# Design review: a helical minibinder for a response regulator receiver domain

The site on this response regulator receiver domain-containing protein from Hymenobacteraceae poses a problem of mixed chemistry. A helix exposes aliphatic and aromatic side chains, while the neighboring loops carry both acidic and basic groups. A binder has to cover the nonpolar surface while leaving those charges either solvated or suitably paired.

Target sequence: MHSYIIDDDHVSVFLTEQALRVEGVPKVTTFLSPEEALDRLKQEIPDKLPDFVLLDLNMPAMSGWELLDKLEPYEEEILNNTRVYILTSSLDHGDSAKSSDYSLVHGFIHKPLDREDVQTILAQIEDNKQSL

Starting binder, 92 residues: NNPGYSAAERALLYRLALRKFMALVRDAARKAKELKAKGQADKAEDLIEEFEEQVEDLFEEYNLNDPEARPEKEILERGMELMIKFVRAEMQ

Structure prediction before any mutation:
């Protein structure tokens, strides 16, 4: 089980990583730069992709929405390997509804990531592998 | 001390504490950026002191000073240290 965390906030990254590790996720790769995360995802298609990505929306250089837009050309290569979960403190109306426009997005979670959120993600990933 | 809290109640208190801690972090980050934009780097230590006081209040409010909550408190203490480093780095 391998997760990416894409979030420019050091404290948020630390807390999110702690929640994943407590629930037994053995490999967590963190990106403070969405541009570095985007480049890495494109380099690792399709064989080295993570099982899931936790993606913040409010990042100043490149928003989580912009990152999702830039991933759309690669959707076919990603969908079978990687699920994106939006993890954000955004209070904007309609952000949850907007997330449904993105095939890669399988969940919308308000920060902080808690034990139940992680357990739900892991169960969904295991169910998906069994369906394939 | 509140020795009557169950494991489930402590877990709920910690989840609520996390939400408030993240709000405090966001507020402190916003204030640090405002100080930098105004050239008021000399006020960064006042901001840090205010943030530390808010975190101490949070520990009391959500029963994180209980010895059984020590692991959770330690996680938030490390988060606070990271935030303090962020505030200082923003001024440079």
């Amino acid at each position: 089980m391998h997760s990416y965390i894409i979030d420019d906030d050091h404290v948020s990254v630390f807390l999110t990583e702690q929640a994943l590790r407590v629930e037994g996720v053995p490999k967590v790769t963190t990106f403070l730069s969405p541009e570095e995360a985007l480049d890495r995802l494109k380099q690792e298609i399709p064989d080295k992709l993570p099982d899931f990505v936790l993606l913040d929306l409010n990042m100043p250089a490149m928003s989580g929405w912009e990152l999702l837009d830039k991933l759309e050309p690669y959707e076919e290569e990603i969908l079978n390997n990687t699920r994106v979960y939006i993890l954000t403190s955004s209070l904007d109306h309609g952000d949850s509804a907007k997330s449904s426009d993105y095939s890669l997005v399988h969940g919308f979670i308000h920060k902080p990531l808690d034990r139940e959120d992680v357990q739900t993600i892991l169960a969904q990933i295991e169910d998906n592998k069994q369906s394939l | 001390n509140n020795p009557g809290y169950s494991a489930a109640e402590r877990a709920l208190l910690y989840r609520l504490a996390l939400r408030k801690f993240m709000a405090l972090v966001r507020d402190a980050a916003r204030k640090a950026k405002e100080l930098k934009a105004k050239g008021q780097a000399d006020k960064a230590e006042d901001l840090i002191e205010e943030f530390e006081e808010q975190v101490e209040d949070l520990f009391e409010e959500y029963n994180l000073n209980d010895p059984e909550a020590r692991p959770e408190k330690e996680i938030l203490e490390r988060g606070m240290e990271l935030m303090i480093k962020f505030v200082r780095a923003e001024m440079q």

All structures and binding effects described here are computed predictions, not measurements.

In the starting model, binder helix 1 lays Leu18, Phe21, Met22 and Val25 across the patch around target Val11 and Leu15, while binder Arg15, Arg19 and Arg26 reach toward the loops. Binder helix 3 covers target Phe14 and also meets Val11. Each round is compared with the parent, meaning the best design so far, and all mutations are in the binder.

## Round 1: R19M+F21I

R19M+F21I gives a predicted loss. In the parent, these helix 1 residues rest on target Pro112 and Leu15, respectively. The mutations remove a charge and exchange an aromatic ring for a smaller, branched side chain. The variant cannot be placed reliably on the target, and neither mutation can be blamed alone.

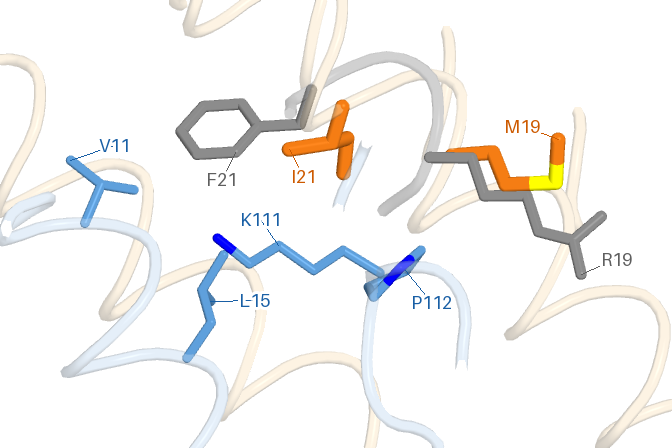
R19M+F21I, with old side chains in gray, new ones in orange, and target Val11, Leu15, Lys111 and Pro112 in blue. Throughout, dashed lines are the polar contacts of just the one model drawn; some don't hold up in repeat predictions, and the text doesn't count them.

## Round 2: R19S

R19S is disfavored by the calculation. Binder Arg19 lies against target Pro112, and serine is probably too short to cover that ring. The variant has no dependable bound model to confirm this.

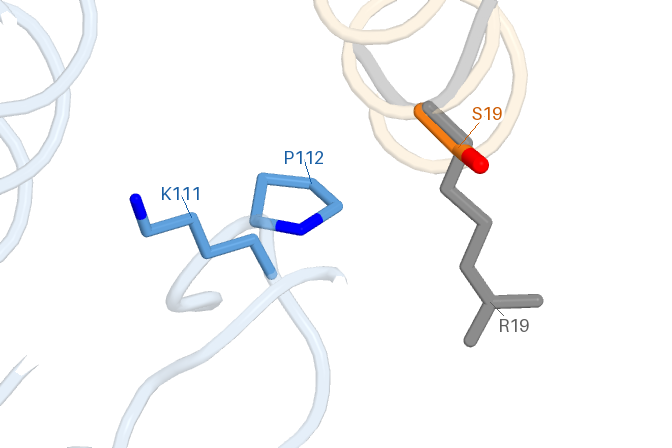
R19S superimposed on the parent's pose, beside target Lys111 and Pro112.

## Round 3: M22Y+L82Y

The calculation disfavors M22Y+L82Y. Binder Met22 on helix 1 fits against target Ser12 and Leu15, and binder Leu82 on helix 3 meets target Phe14. Two bulky rings may crowd these contacts, but their placement is uncertain and their effects are not separated.

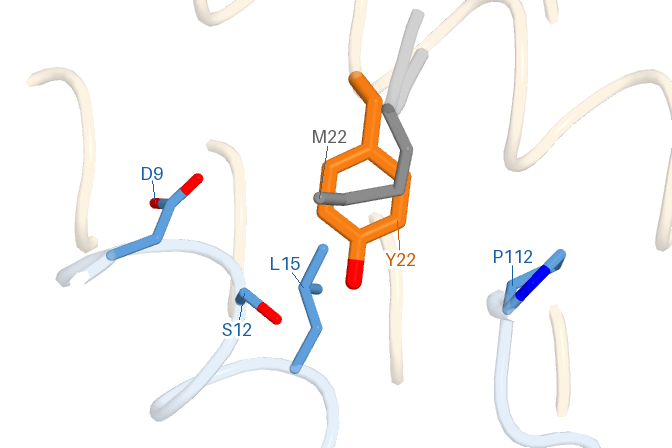
M22Y with target Asp9, Ser12, Leu15 and Pro112.

## Round 4: F21S+M22N

F21S+M22N produces a large predicted loss. Both parent residues cover target Leu15, and both replacements are smaller and polar. No reliable complex emerges, plausibly because the pair strips nonpolar surface from the middle of the interface.

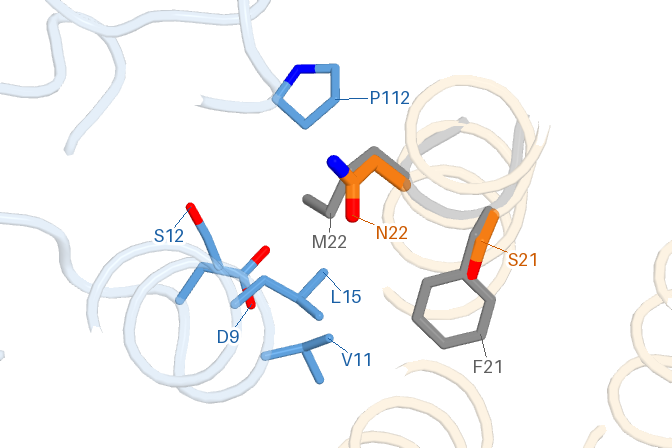
F21S+M22N on the parent's pose, with target Asp9, Val11, Ser12, Leu15 and Pro112.

## Round 5: R15Y+R78F

A predicted loss follows from R15Y+R78F. Binder Arg15 forms salt bridges with target Asp114 and Glu116, while binder Arg78 on helix 3 lies against target Phe14. The new contacts are unresolved. Tyrosine cannot supply the charge pairing, although either mutation could be responsible.

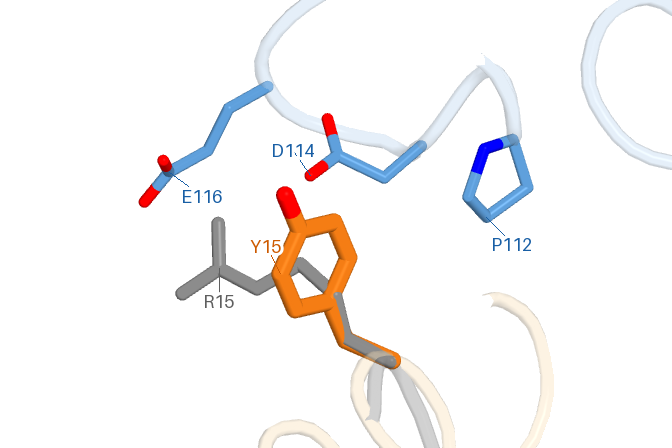
R15Y overlaid on the parent's pose, near target Pro112, Asp114 and Glu116.

## Round 6: L76F

L76F is disfavored by the calculation. Binder Leu76 on helix 3 only grazes target Leu15, and the variant's binding geometry is uncertain. So marginal a contact does not explain the result.

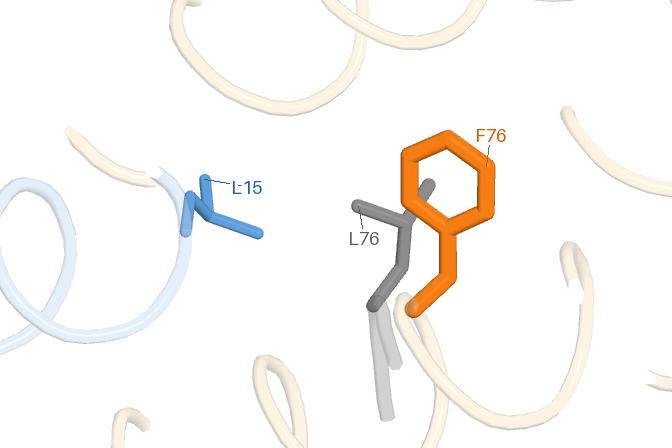
L76F beside target Leu15.

## Round 7: R78W

R78W brings a predicted loss, leaving the starting design as the parent. Binder Arg78 contacts target Phe14, whereas the tryptophan variant has no trustworthy pose. A flexible, charged side chain may suit this position better than an aromatic one, a reading also consistent with round 5.

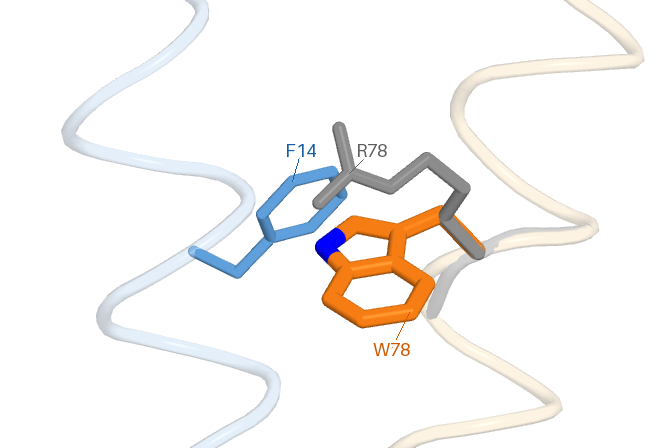
R78W placed on the parent's pose, next to target Phe14.

## Round 8: F86M

F86M produces a large predicted gain. Binder Phe86 on helix 3 has no persistent target contact, but Met86 settles against target His10, and binder Leu82 now reaches that histidine too. The flexible methionine probably adapts to a surface that the rigid ring cannot, extending the packing along the target helix. F86M is carried forward.

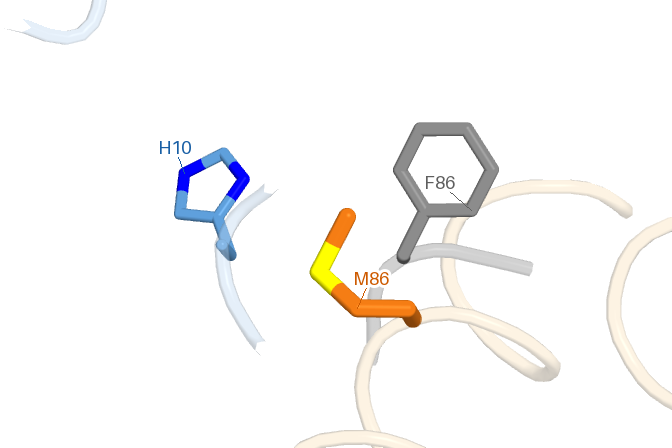
F86M beside target His10.

## Round 9: R26H

The calculation favors R26H, which joins F86M in the parent. Before the mutation, binder Arg26 on helix 1 only brushes target Ser89. His26 instead forms a hydrogen bond with target Asp9. A more compact polar side chain appears to fit this loop region better, though the hydrogen bond need not be the whole reason.

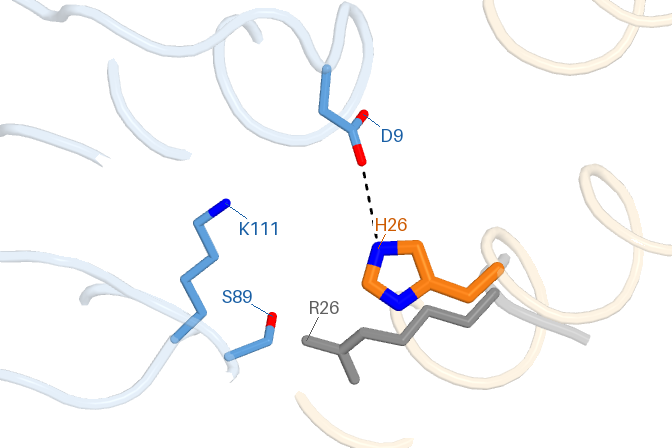
R26H with target Asp9, Ser89 and Lys111.

## Round 10: A44V+M83A

A44V+M83A gives a predicted gain, and both mutations are carried forward. Binder position 44, on helix 2, makes no consistent target contact with either side chain. On helix 3, Met83 packs against target Val11, which Ala83 scarcely reaches. These contacts do not account for the gain, and neither mutation is tested alone.

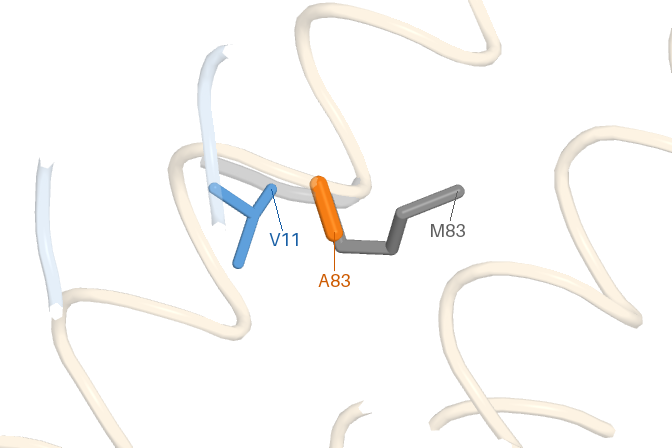
M83A beside target Val11.

## Round 11: A28F+M86S

A28F+M86S is disfavored by the calculation. Binder position 28 on helix 1 has no stable target contact before or after, while Ser86 gives up the packing of Met86 on target His10. That lost contact is the likelier cause in light of round 8, but an effect of Phe28 on the binder itself cannot be excluded.

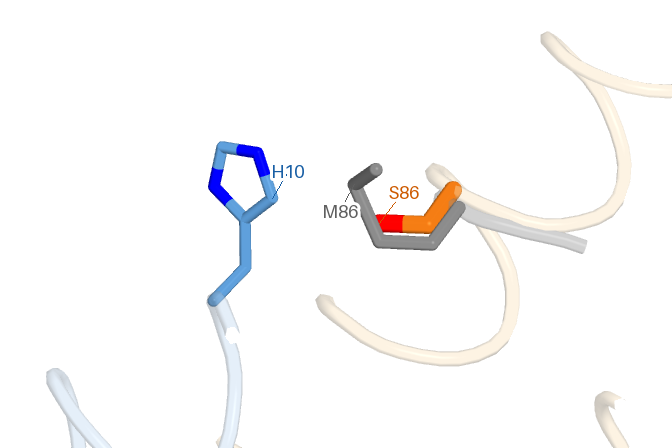
M86S next to target His10.

## Round 12: L76M

L76M leaves predicted binding essentially unchanged and is not kept. The glancing contact between binder Leu76 and target Leu15 disappears with methionine, suggesting that it contributes little. Together with round 6, this points to a position that accepts a similarly sized side chain more readily than a ring.

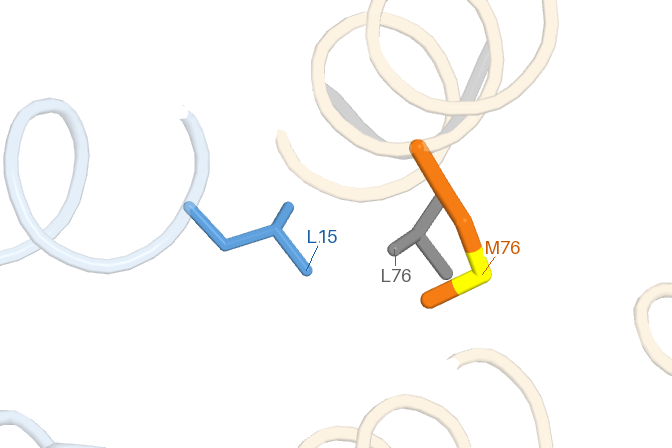
L76M near target Leu15.

## Round 13: H26Y

For H26Y, the result is a predicted loss. Binder Tyr26 trades the hydrogen bond to target Asp9 for packing on target Leu15, Lys111 and Pro112, and the binder shifts. Its Tyr14 gains contact with target Val22, but its Leu18 leaves target Leu15. Binder Arg15 abandons target Asp114 for a salt bridge with target Glu23, close to the like charge of target Arg115. The larger ring seems to win local contacts at the expense of the wider arrangement.

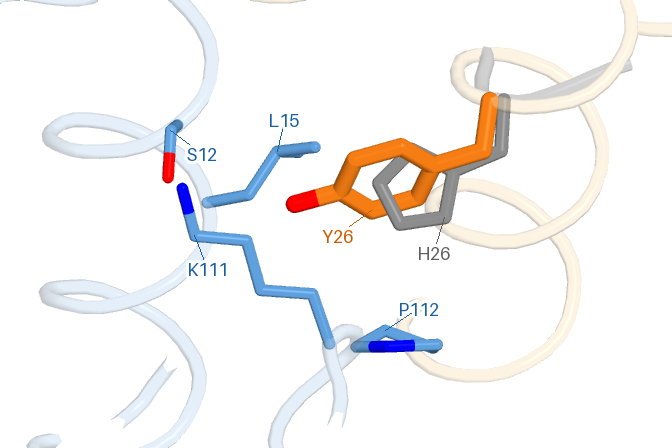
H26Y with the parent overlaid on the new pose, showing target Ser12, Leu15, Lys111 and Pro112.

## Round 14: R15V+F21L

The calculation strongly disfavors R15V+F21L. Valine cannot reproduce the salt bridge from binder Arg15 to target Asp114, and leucine offers target Leu15 less surface than binder Phe21 does. Weakening two contacts at once may explain why no convincing pose is found, but their shares of the loss are unknown.

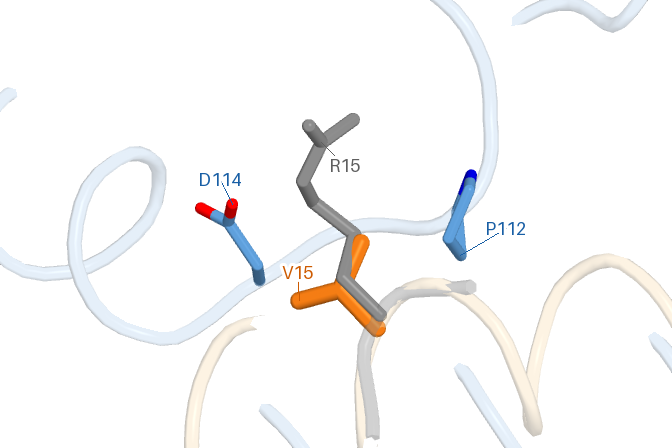
R15V on the parent's pose, with target Pro112 and Asp114.

## Round 15: L18E

L18E causes a large predicted loss. Binder Leu18 spans target Leu15 and Pro112, linking the helix and loop parts of the site. Glu18 instead ends up near target Asp9 in a shifted pose, and binder Arg15 loses its packing on target Asp114. Lost hydrophobic contact and repulsion between the acids probably both contribute.

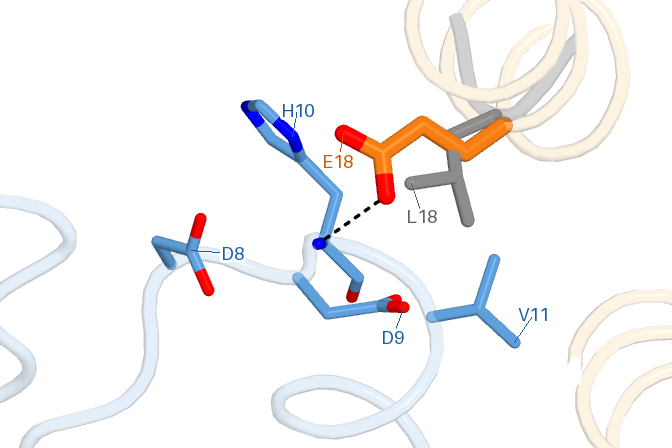
L18E with the parent superimposed on the new pose, showing target Asp8, Asp9, His10 and Val11.

## Round 16: H26N

H26N is about neutral in the calculation, so the parent keeps His26. Binder Asn26 makes only faint contact with target Asp9, in place of the hydrogen bond. That bond therefore seems dispensable. Modest size and polarity better explain why histidine and asparagine fare well here compared with arginine and tyrosine.

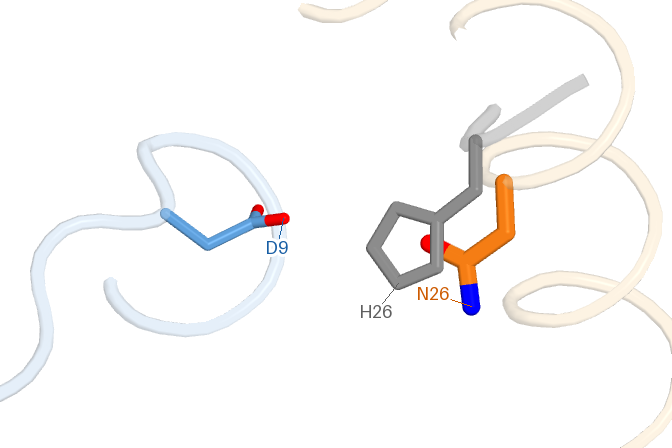
H26N beside target Asp9.

## The resulting design: R26H+A44V+M83A+F86M

The best design overall is the parent established in round 10. It shows a large predicted gain over the start, and its interface is modelled with confidence.

Final sequence: NNPGYSAAERALLYRLALRKFMALVHDAARKAKELKAKGQADKVEDLIEEFEEQVEDLFEEYNLNDPEARPEKEILERGMELAIKMVRAEMQ

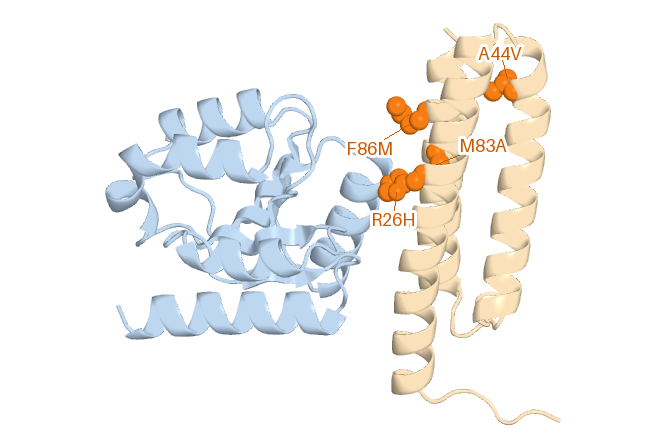
The final complex, with the target in pale blue, the binder in pale orange and the side chains of R26H+A44V+M83A+F86M as orange spheres.

## What this target wants from a binder

The predictions favor nonpolar coverage of target Val11, Leu15 and Pro112, supplied on binder helix 1 by Leu18, Phe21, Met22 and Val25. The evidence is most direct for Leu18, since positions 21 and 22 change only in paired mutations and Val25 is never varied. Beside this patch, the models favor a long side chain such as binder Arg19 over target Pro112, and a compact polar residue at position 26 near target Asp9. A positive charge at binder position 15, facing target Asp114, also appears useful, although it is tested only in pairs.

On helix 3, the favored arrangement places binder Arg78 and Leu82 against target Phe14, with Leu82 and a flexible, nonpolar Met86 covering target His10. Methionine at 86 gives the clearest predicted gain from a single mutation. Binder position 83 can be small, at least alongside Val44.

The calculations argue against an acid at binder position 18, small polar residues at 21 and 22 together, and serine at 19. They also discourage adding aromatic bulk merely because the site is hydrophobic: Tyr26, Phe76 and Trp78 each give a predicted loss on their own.